# Side-chain swaps in an antibody Fv against an ArsR family regulator

The target was an ArsR family transcriptional regulator from Anaerolineales, or possibly one domain of it.

Target sequence: MTQIQNEYTTSAVVFQLLAHPYRLQILDELRRGDACVCHLQAVLGRTQAYVSQQLRILREADVVIDEKDGLNVYYRIVNPHILQLMEVLMGQAKPSRSVPACPCPRCTEEEVCCN

Starting Fv: VH: QVQLVQSGAEVKKPGSSVKVSCKASGYNITSKMTHWVRQAPGQGLEWIGYIYPYFNAIEYNQKFKDKATITADESTNTAYMELSSLRSEDTAVYYCARGFFGMHYWGQGTLVTVSS VL: DIQMTQSPSTLSASVGDRVTITCSASSSLITIHWYQQKPGKAPKLLIYTTTNLHSGVPARFSGSGSGTEFTLTISSLQPDDFATYYCHQDDSSPFTFGQGTKVEVK

Backbone model:
Amino acid sequence: MTQIQNEYTTSAVVFQLLAHPYRLQILDELRRGDACVCHLQAVLGRTQAYVSQQLRILREADVVIDEKDGLNVYYRIVNPHILQLMEVLMGQAKPSRSVPACPCPRCTEEEVCCN
Amino acid sequence: QVQLVQSGAEVKKPGSSVKVSCKASGYNITSKMTHWVRQAPGQGLEWIGYIYPYFNAIEYNQKFKDKATITADESTNTAYMELSSLRSEDTAVYYCARGFFGMHYWGQGTLVTVSS
Amino acid sequence: DIQMTQSPSTLSASVGDRVTITCSASSSLITIHWYQQKPGKAPKLLIYTTTNLHSGVPARFSGSGSGTEFTLTISSLQPDDFATYYCHQDDSSPFTFGQGTKVEVK
């Protein structure tokens, strides 16, 4: 059969979600504040398609949600387990910073980045 | 639009088995965790197990490990739960539900009645 | 197994009342979820991960708590809110639900 049935299965799935460098980088940036795809693109140095694919994996696993704010869409972490694990492994979230390559005015501000 | 549509009600004799289907639409069943939950008449909710095909993950509540078998068919976008060796205590409404942190979408439920 | 105990089991209330339902866990939890169920219908997610409103859920619903004590609050009860409410944990297998709280007309 394709799976092992035991009490550690759900925890293993959580670690598999974290076991990807670019997903960790996306999550680390989202720990600093909600962000749009263009912000994450600039941080990761990857295409929009690649970033959107990684976000889709996280969204489909209910780790992040996307929310519309007018014409803009931004992502937010909604899973406290992920937040706690990242704090243990990588330390406290660092402050948000501006991302000049993102055209959204919020991405050039110290407070909130979004398209 | 996300939707989970379950197979119709079943009336079964003790000792037989039943297979309940849960057809997903609006998403690919392989990318999401699908749970099975039961509710006996007048009772609360009881988790049976889940399948998450992308991660090759299945987990059962130990209470149901020898009662329930959960599968998924990617080609028909359908999850299944088979209940074996049915007893009158297995009479309940059985729900499929989708979500990894909370069960965000639910099927309409399938009543399984076990009586002689 | 983590036992989830809701209080009260039944609550009589009037439209406009502030309603508070508590859920106590036998072990510390990171997060819990809340569902509403009406007779003959599937449960419907209201609050996930303790505080997050599910899409389409009215803002009068809110969730709070940590550790072993969690609360669902309805700020101003509406006619559509008479139902049974369940808390749920998926921190630790097996995943478990509270026994339910029925909110009924006073």

The modeled site took in a largely nonpolar helical face (Thr10, Val13, Val14, Leu17), an acidic stretch (Glu60, Asp62) and a patch running from Arg76 to Gln84. Target residues appear without a prefix, while H: and L: mark the binder's heavy and light chains, each numbered sequentially. Every structure and binding outcome here was predicted from a model of the interface, and none was measured. Each candidate was built on the parent sequence, meaning the best design up to that point.

## Candidate 1

H:F55Q and H:F100Y changed two aromatic residues on the helical face. H:Phe55 in CDR-H2 had rested on Val13, Gln16 and Leu17, while H:Phe100 in CDR-H3 had covered Thr10, Val13, Val14, Leu17 and Ala61 and hydrogen-bonded to Asp62 through its backbone. Together, these swaps strongly disfavored predicted binding.

No reliable pose emerged. Both added polarity against nonpolar surface, a plausible cost, though neither was tested alone.

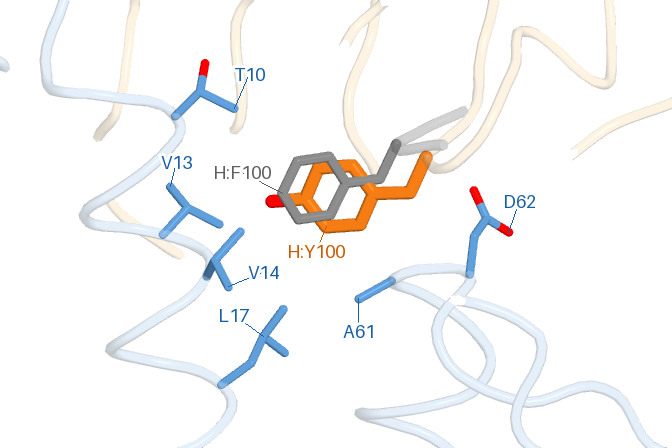
H:F100Y overlaid on the parent pose, with the old side chain gray, the new one orange, and target residues including Val13, Val14 and Leu17 blue. Here and below, any dashes link polar atoms that lie close in one sampled model; some don't hold up in repeat predictions, and the text doesn't count them.

## Candidate 2

H:F101L replaced a CDR-H3 ring that lay against Asp62 and Asn79, and L:T31I replaced a CDR-L1 threonine touching Pro80. The predicted outcome, compared with the parent sequence, was a large loss.

The binder could not be placed with confidence. Leucine may have been a poor substitute for the flat ring, or isoleucine may have crowded Pro80.

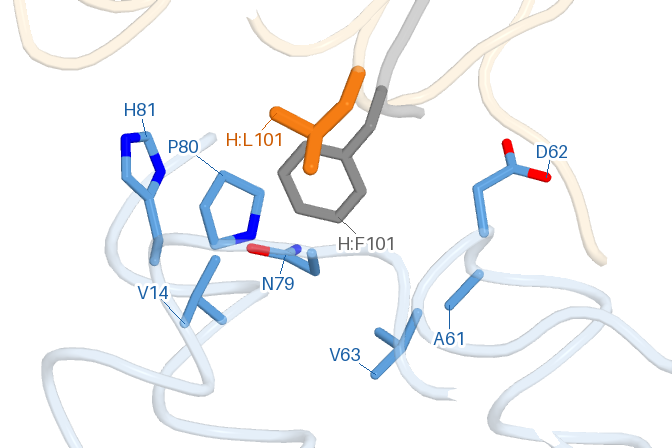
H:F101L with target Asp62, Asn79 and His81.

## Candidate 3

H:Y52K in CDR-H2 and L:F95R in CDR-L3 exchanged the rings that met Val13 and Thr10, respectively. Relative to the parent sequence, the pair greatly weakened the modeled association.

There was no dependable pose to inspect. Flexible, charged side chains were probably costly to bury against this uncharged part of the helix.

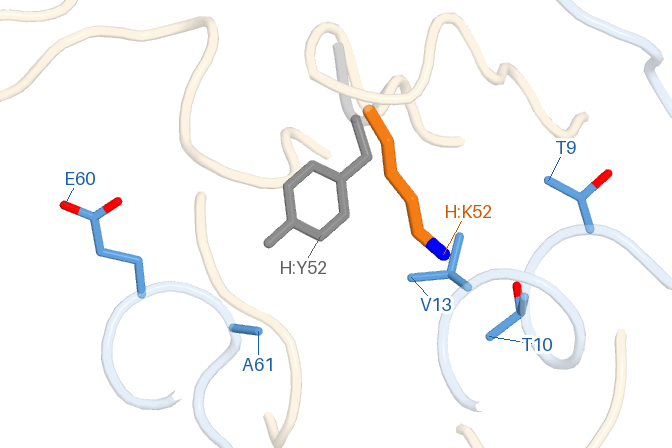
H:Y52K overlaid on the parent pose, with target Thr9, Thr10 and Val13.

## Candidate 4

H:N28T and H:K32R both fell in CDR-H1. H:Asn28 had no lasting target contact, whereas H:Lys32 leaned on Glu60, hydrogen-bonded to its backbone and formed a salt bridge with Asp62. Carrying both swaps, the binder was predicted to bind better, and it became the parent sequence.

H:Arg32 kept the lysine's contacts and added a hydrogen bond to the Arg59 backbone, despite that residue's like charge. Its branched guanidinium group may have helped, although an indirect effect of H:Thr28, still off the target, could not be excluded. Elsewhere, H:Glu59 let go of Asn6, Glu7 and the Thr10 backbone.

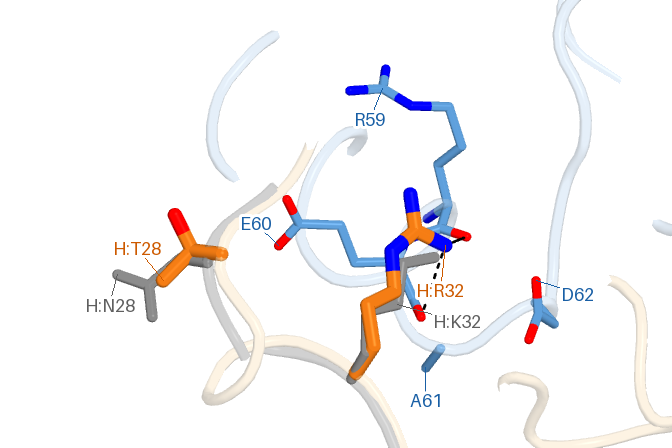
H:K32R and H:N28T with target Arg59, Glu60 and Asp62.

## Candidate 5

L:T49F and L:F95W enlarged two side chains. L:Thr49 in CDR-L2 had hydrogen-bonded to the Val78 backbone and touched Pro80, and L:Phe95 had sat on Thr10. The swaps had a roughly neutral influence on predicted binding and were not kept.

L:Phe49 gave up the hydrogen bond but spread over Val78, Asn79 and Pro80, while L:Trp95 stayed on Thr10. Among other shifts, H:Phe101 gained a backbone hydrogen bond to Asp62 and H:Arg32 lost its salt bridge. Gains and losses may have canceled.

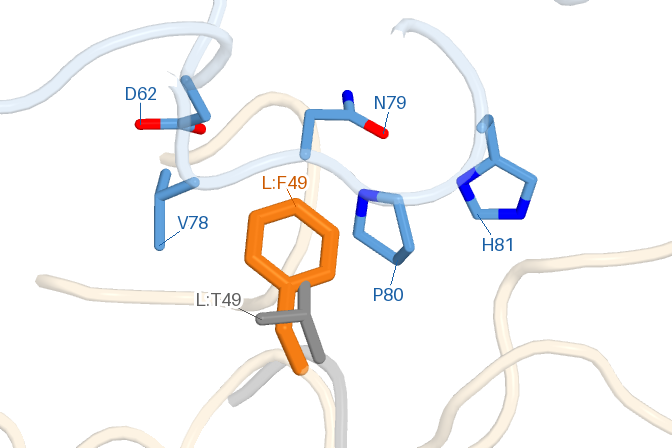
L:T49F with target Val78, Asn79 and Pro80.

## Candidate 6

H:F55T and H:E59S shortened two CDR-H2 residues. H:Phe55 had covered Val13, Gln16 and Leu17, and H:Glu59 had touched Thr9 and hydrogen-bonded to Thr10. Against the parent sequence, the computed result was a heavy loss.

No credible pose was found. The smaller side chains perhaps fell short of the helix.

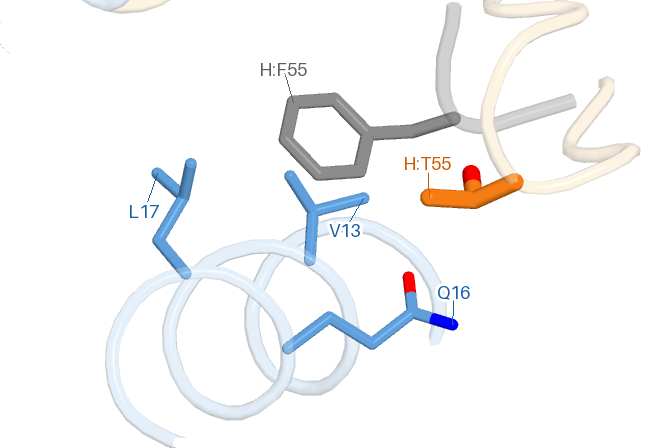
H:F55T with target Val13, Gln16 and Leu17.

## Candidate 7

H:S31Y enlarged a CDR-H1 serine that only grazed Glu60, and H:F55I replaced the ring over Val13, Gln16 and Leu17. Relative to the parent sequence, these swaps sharply weakened the predicted association.

The pose was uncertain. Isoleucine is nonpolar, so hydrophobicity alone may not have sufficed at H:55, but the bulky H:Tyr31 could equally have been responsible.

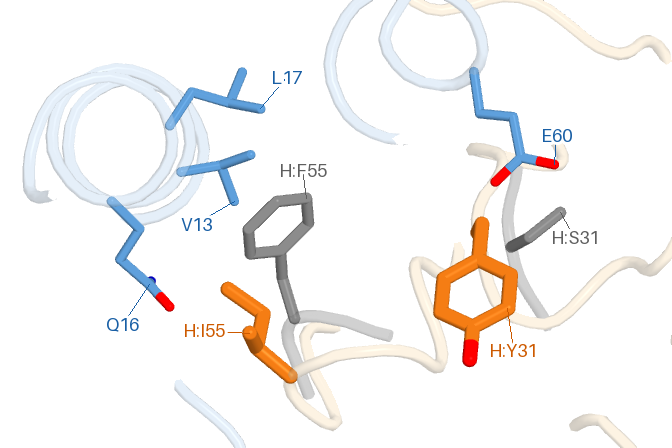
H:F55I and H:S31Y overlaid on the parent pose, with target Val13, Gln16, Leu17 and Glu60.

## Candidate 8

H:R32H replaced the arginine that engaged Asp62 and the backbones of Arg59 and Glu60. H:I58L altered a CDR-H2 residue lying on Gln3 and Gln5. With both swaps, the binder was expected to bind better than the parent sequence, and it took over that role.

H:His32 retained the packing and backbone hydrogen bond at Glu60 but not the Asp62 salt bridge. H:Leu58 touched Gln5, and L:Ser93 reached Glu7. Relief of repulsion near Arg59 may have contributed, but the contacts did not clearly explain the gain.

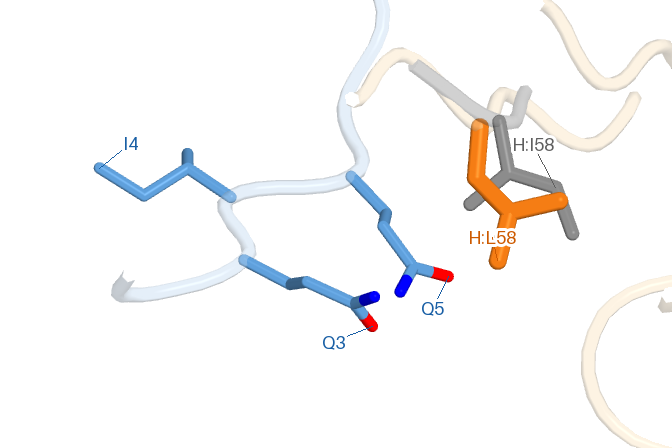
H:I58L with target Gln3, Ile4 and Gln5.

## Candidate 9

L:I30K and L:T31V changed neighbors in CDR-L1. L:Ile30 had nestled against Pro80, His81 and Gln84, with L:Thr31 also on Pro80. The pair strongly disfavored binding in the model.

L:Lys30 kept His81 and hydrogen-bonded to Gln84 but left Pro80, which L:Val31 still touched. H:Phe101 also lost contact with His81. The new hydrogen bond, and added heavy-chain packing on Asp62, apparently did not repay the lost cover on this patch.

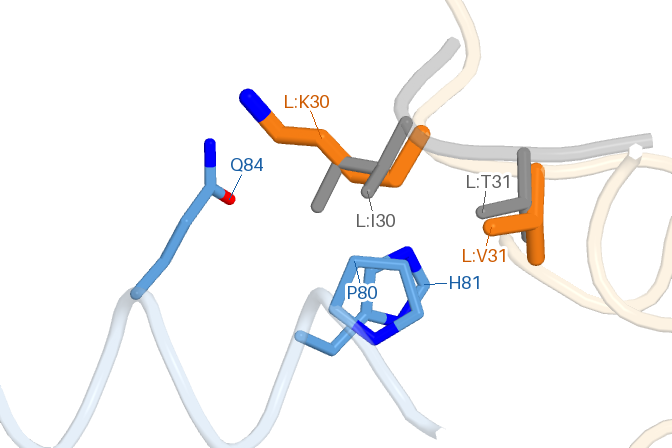
L:I30K and L:T31V with target Pro80, His81 and Gln84.

## Candidate 10

H:N56L changed a CDR-H2 asparagine touching Met1, and L:F95N replaced the ring on Thr10. The predicted outcome, with the parent sequence as reference, was a loss.

H:Leu56 merely brushed Gln3 and Ile4, and L:Asn95 made no persistent contact. H:Glu59 came off Thr9 and L:Ser93 off Glu7. Since tryptophan had preserved the Thr10 contact earlier, the missing ring was a reasonable suspect.

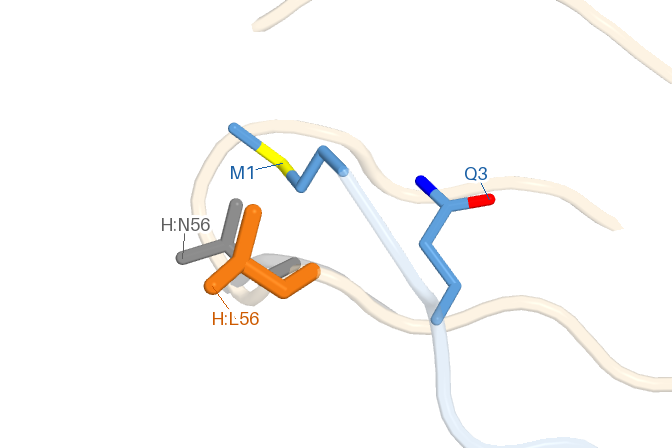
H:N56L with target Met1 and Gln3.

## Candidate 11

H:L58S replaced the leucine on Gln5, and L:N52D put a charge on a CDR-L2 residue that skimmed Arg76 and Val78. Relative to the parent sequence, they weakened the computed association.

L:Asp52 formed a salt bridge with Arg76, but H:Ser58 only grazed Asn6 and Thr9, and L:Ser93 lost Glu7. A salt bridge must offset the cost of shedding water, and this one may have been worth less than the leucine's packing.

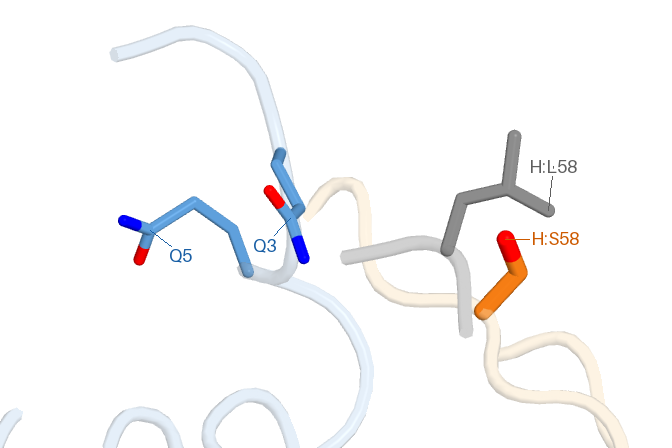
H:L58S with target Gln3 and Gln5.

## Candidate 12

H:F55Y added a hydroxyl to the ring on Val13, Gln16 and Leu17, and L:S93G removed the CDR-L3 side chain touching Glu7. Carrying these swaps, the binder was predicted to bind worse than the parent sequence.

H:Tyr55 held Val13 and Gln16 but lost Leu17, and L:Gly93 had no stable contact. Nearby, H:Leu58 left Gln5 and H:Glu59 left Thr9. The hydroxyl may have nudged CDR-H2 aside, or glycine may have loosened CDR-L3.

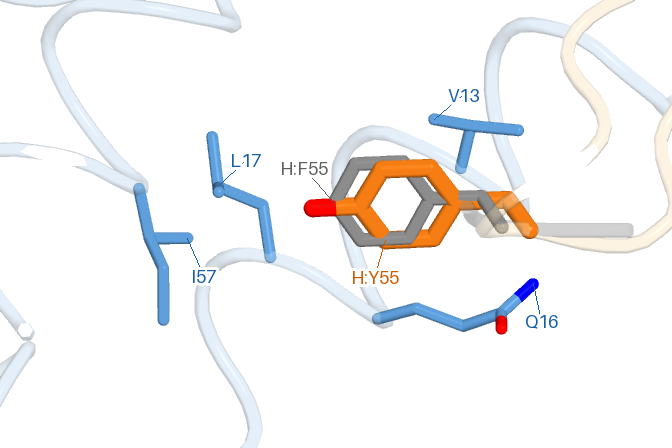
H:F55Y with target Val13, Gln16, Leu17 and Ile57.

## Candidate 13

H:M33A trimmed a CDR-H1 methionine with no regular target contact, and H:Y54R replaced a CDR-H2 tyrosine that scarcely reached Ile57. Together they favored predicted binding and entered the parent sequence.

H:Arg54 formed a salt bridge with Glu60, while H:Ala33 stayed off the target. H:Phe101 and H:His104 settled against Asp62, the former adding a backbone hydrogen bond, although H:Tyr50 lost its bond to the Thr10 backbone. Charge pairing was a likely contributor, but the smaller alanine might also have given CDR-H3 room to adjust.

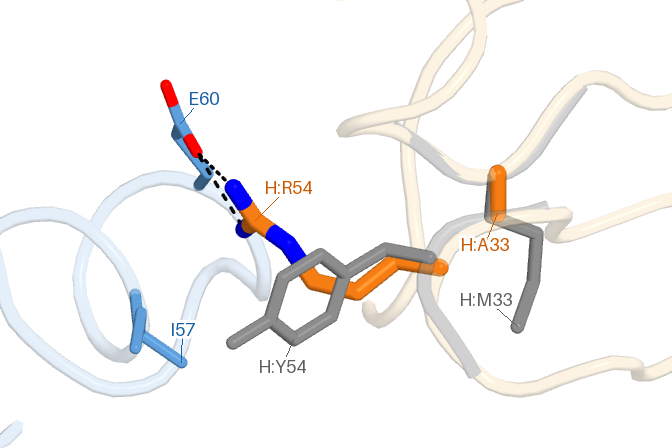
H:Y54R and H:M33A with target Ile57 and Glu60.

## Candidate 14

H:H32K and H:L58I restored two starting residues. H:His32 had been holding Glu60 and its backbone, and H:Leu58 now lay on Gln3. Compared with the parent sequence, the modeled outcome was a large loss.

No trustworthy pose remained, although the starting complex had accommodated both residues. The contacts offered no explanation. One possibility was that lysine fitted poorly once H:Arg54 had brought another positive charge to Glu60.

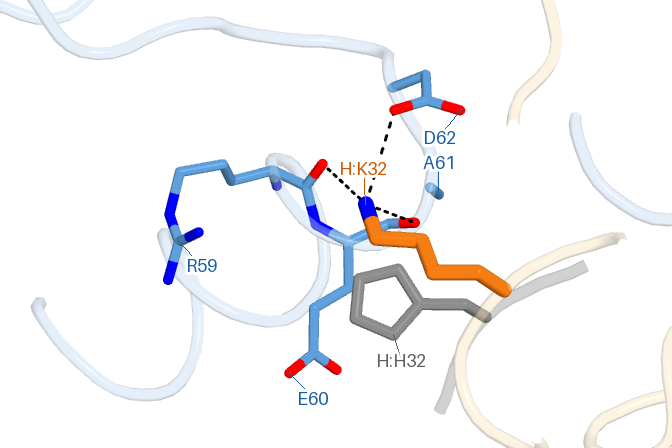
H:H32K with target Arg59, Glu60 and Asp62.

## Candidate 15

H:H32N and H:Y52N put asparagine in place of the histidine on Glu60 and the tyrosine on Val13. Relative to the parent sequence, this greatly weakened the predicted association.

The binder's placement was unresolved. Asparagine can hydrogen-bond, but it probably supplied too little surface to stand in for one or both rings.

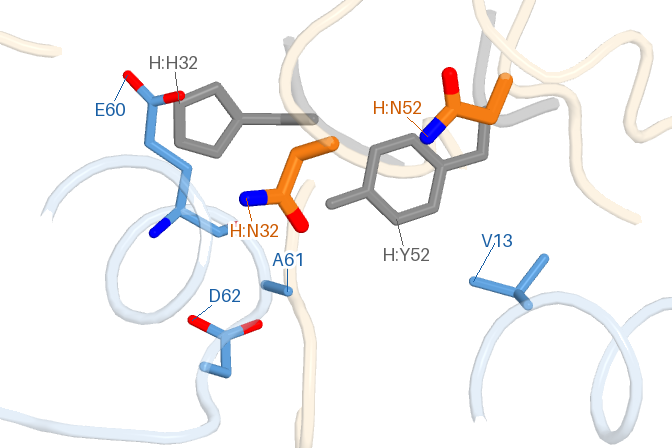
H:H32N and H:Y52N overlaid on the parent pose, with target Val13, Glu60 and Asp62.

## Candidate 16

H:R54G removed the arginine paired with Glu60, and L:N52E replaced an asparagine that now hydrogen-bonded to Arg76 and rested on Val78. With these swaps, the binder was expected to bind far worse than the parent sequence.

No convincing pose emerged. Glycine could not keep the salt bridge and may have made the loop more flexible, while the glutamate's share in the result remained unknown.

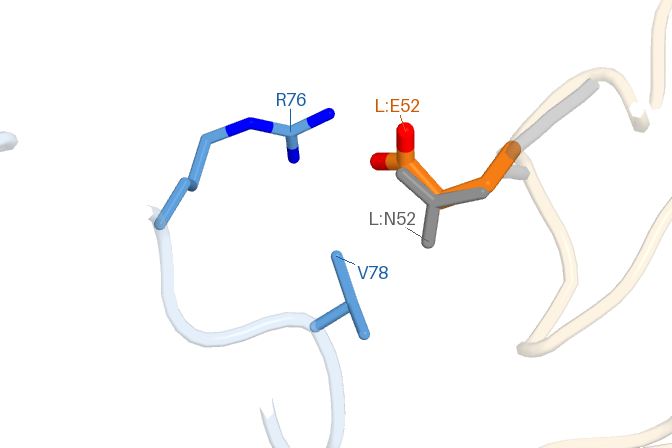
L:N52E overlaid on the parent pose, with target Arg76 and Val78.

## Candidate 17

H:E59L and L:D91Y replaced two acidic residues. H:Glu59 had touched Thr9 and hydrogen-bonded to the side chain and backbone of Thr10, while L:Asp91 in CDR-L3 had hydrogen-bonded to His81. The swaps strongly disfavored predicted binding.

The pose shifted, and neither new residue held on to the target. H:His32 lost its bond to the Glu60 backbone, and L:Thr31 left Pro80. One or both carboxylates had probably helped to orient the Fv.

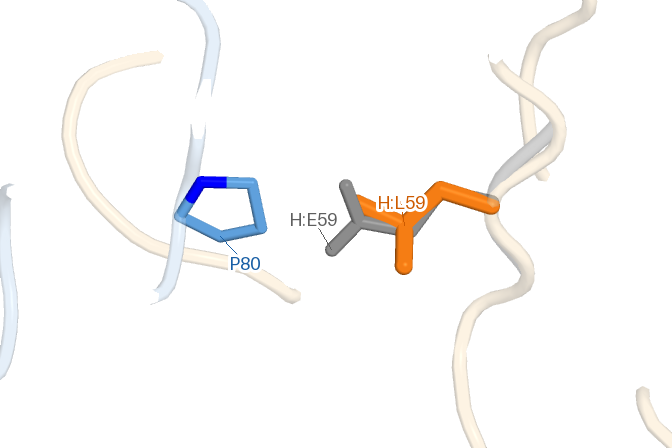
H:E59L with target Pro80, the parent binder overlaid on the new pose.

## The final design and what this target wanted

Candidate 13 was the best design overall, with a confidently modeled interface and far better predicted binding than the start. It carried H:N28T, H:K32H, H:M33A, H:Y54R and H:I58L.

Final Fv: VH: QVQLVQSGAEVKKPGSSVKVSCKASGYTITSHATHWVRQAPGQGLEWIGYIYPRFNALEYNQKFKDKATITADESTNTAYMELSSLRSEDTAVYYCARGFFGMHYWGQGTLVTVSS VL: DIQMTQSPSTLSASVGDRVTITCSASSSLITIHWYQQKPGKAPKLLIYTTTNLHSGVPARFSGSGSGTEFTLTISSLQPDDFATYYCHQDDSSPFTFGQGTKVEVK

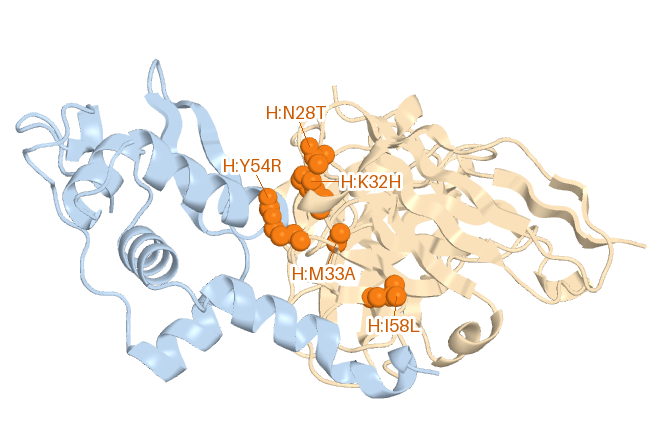
The whole final complex, with the target pale blue, the binder pale orange and side chains that differ from the start as orange spheres.

Because swaps always came in pairs, preferences at single positions remained inferences. On the helical face, the predictions favored aromatic cover from H:Phe55, H:Phe100, H:Tyr52 and L:Phe95, with leucine at H:58 beside the target's N-terminus. Every candidate that replaced H:Phe55 fared worse, even with tyrosine.

At the acidic stretch, they favored H:Arg54 pairing with Glu60, H:His32 holding that residue's backbone, and H:Phe101 lying against Asp62. Around Pro80 they favored keeping the nonpolar L:Ile30. The preferred interface also retained hydrogen bonds from H:Glu59 to Thr10, L:Asp91 to His81 and L:Asn52 to Arg76.

The predictions argued against putting charged or small polar side chains in place of nonpolar packing, and against trading the hydrogen-bonding carboxylates for hydrophobic bulk. A new salt bridge or hydrogen bond did not rescue candidates that also gave up a hydrophobic side chain packed against the target.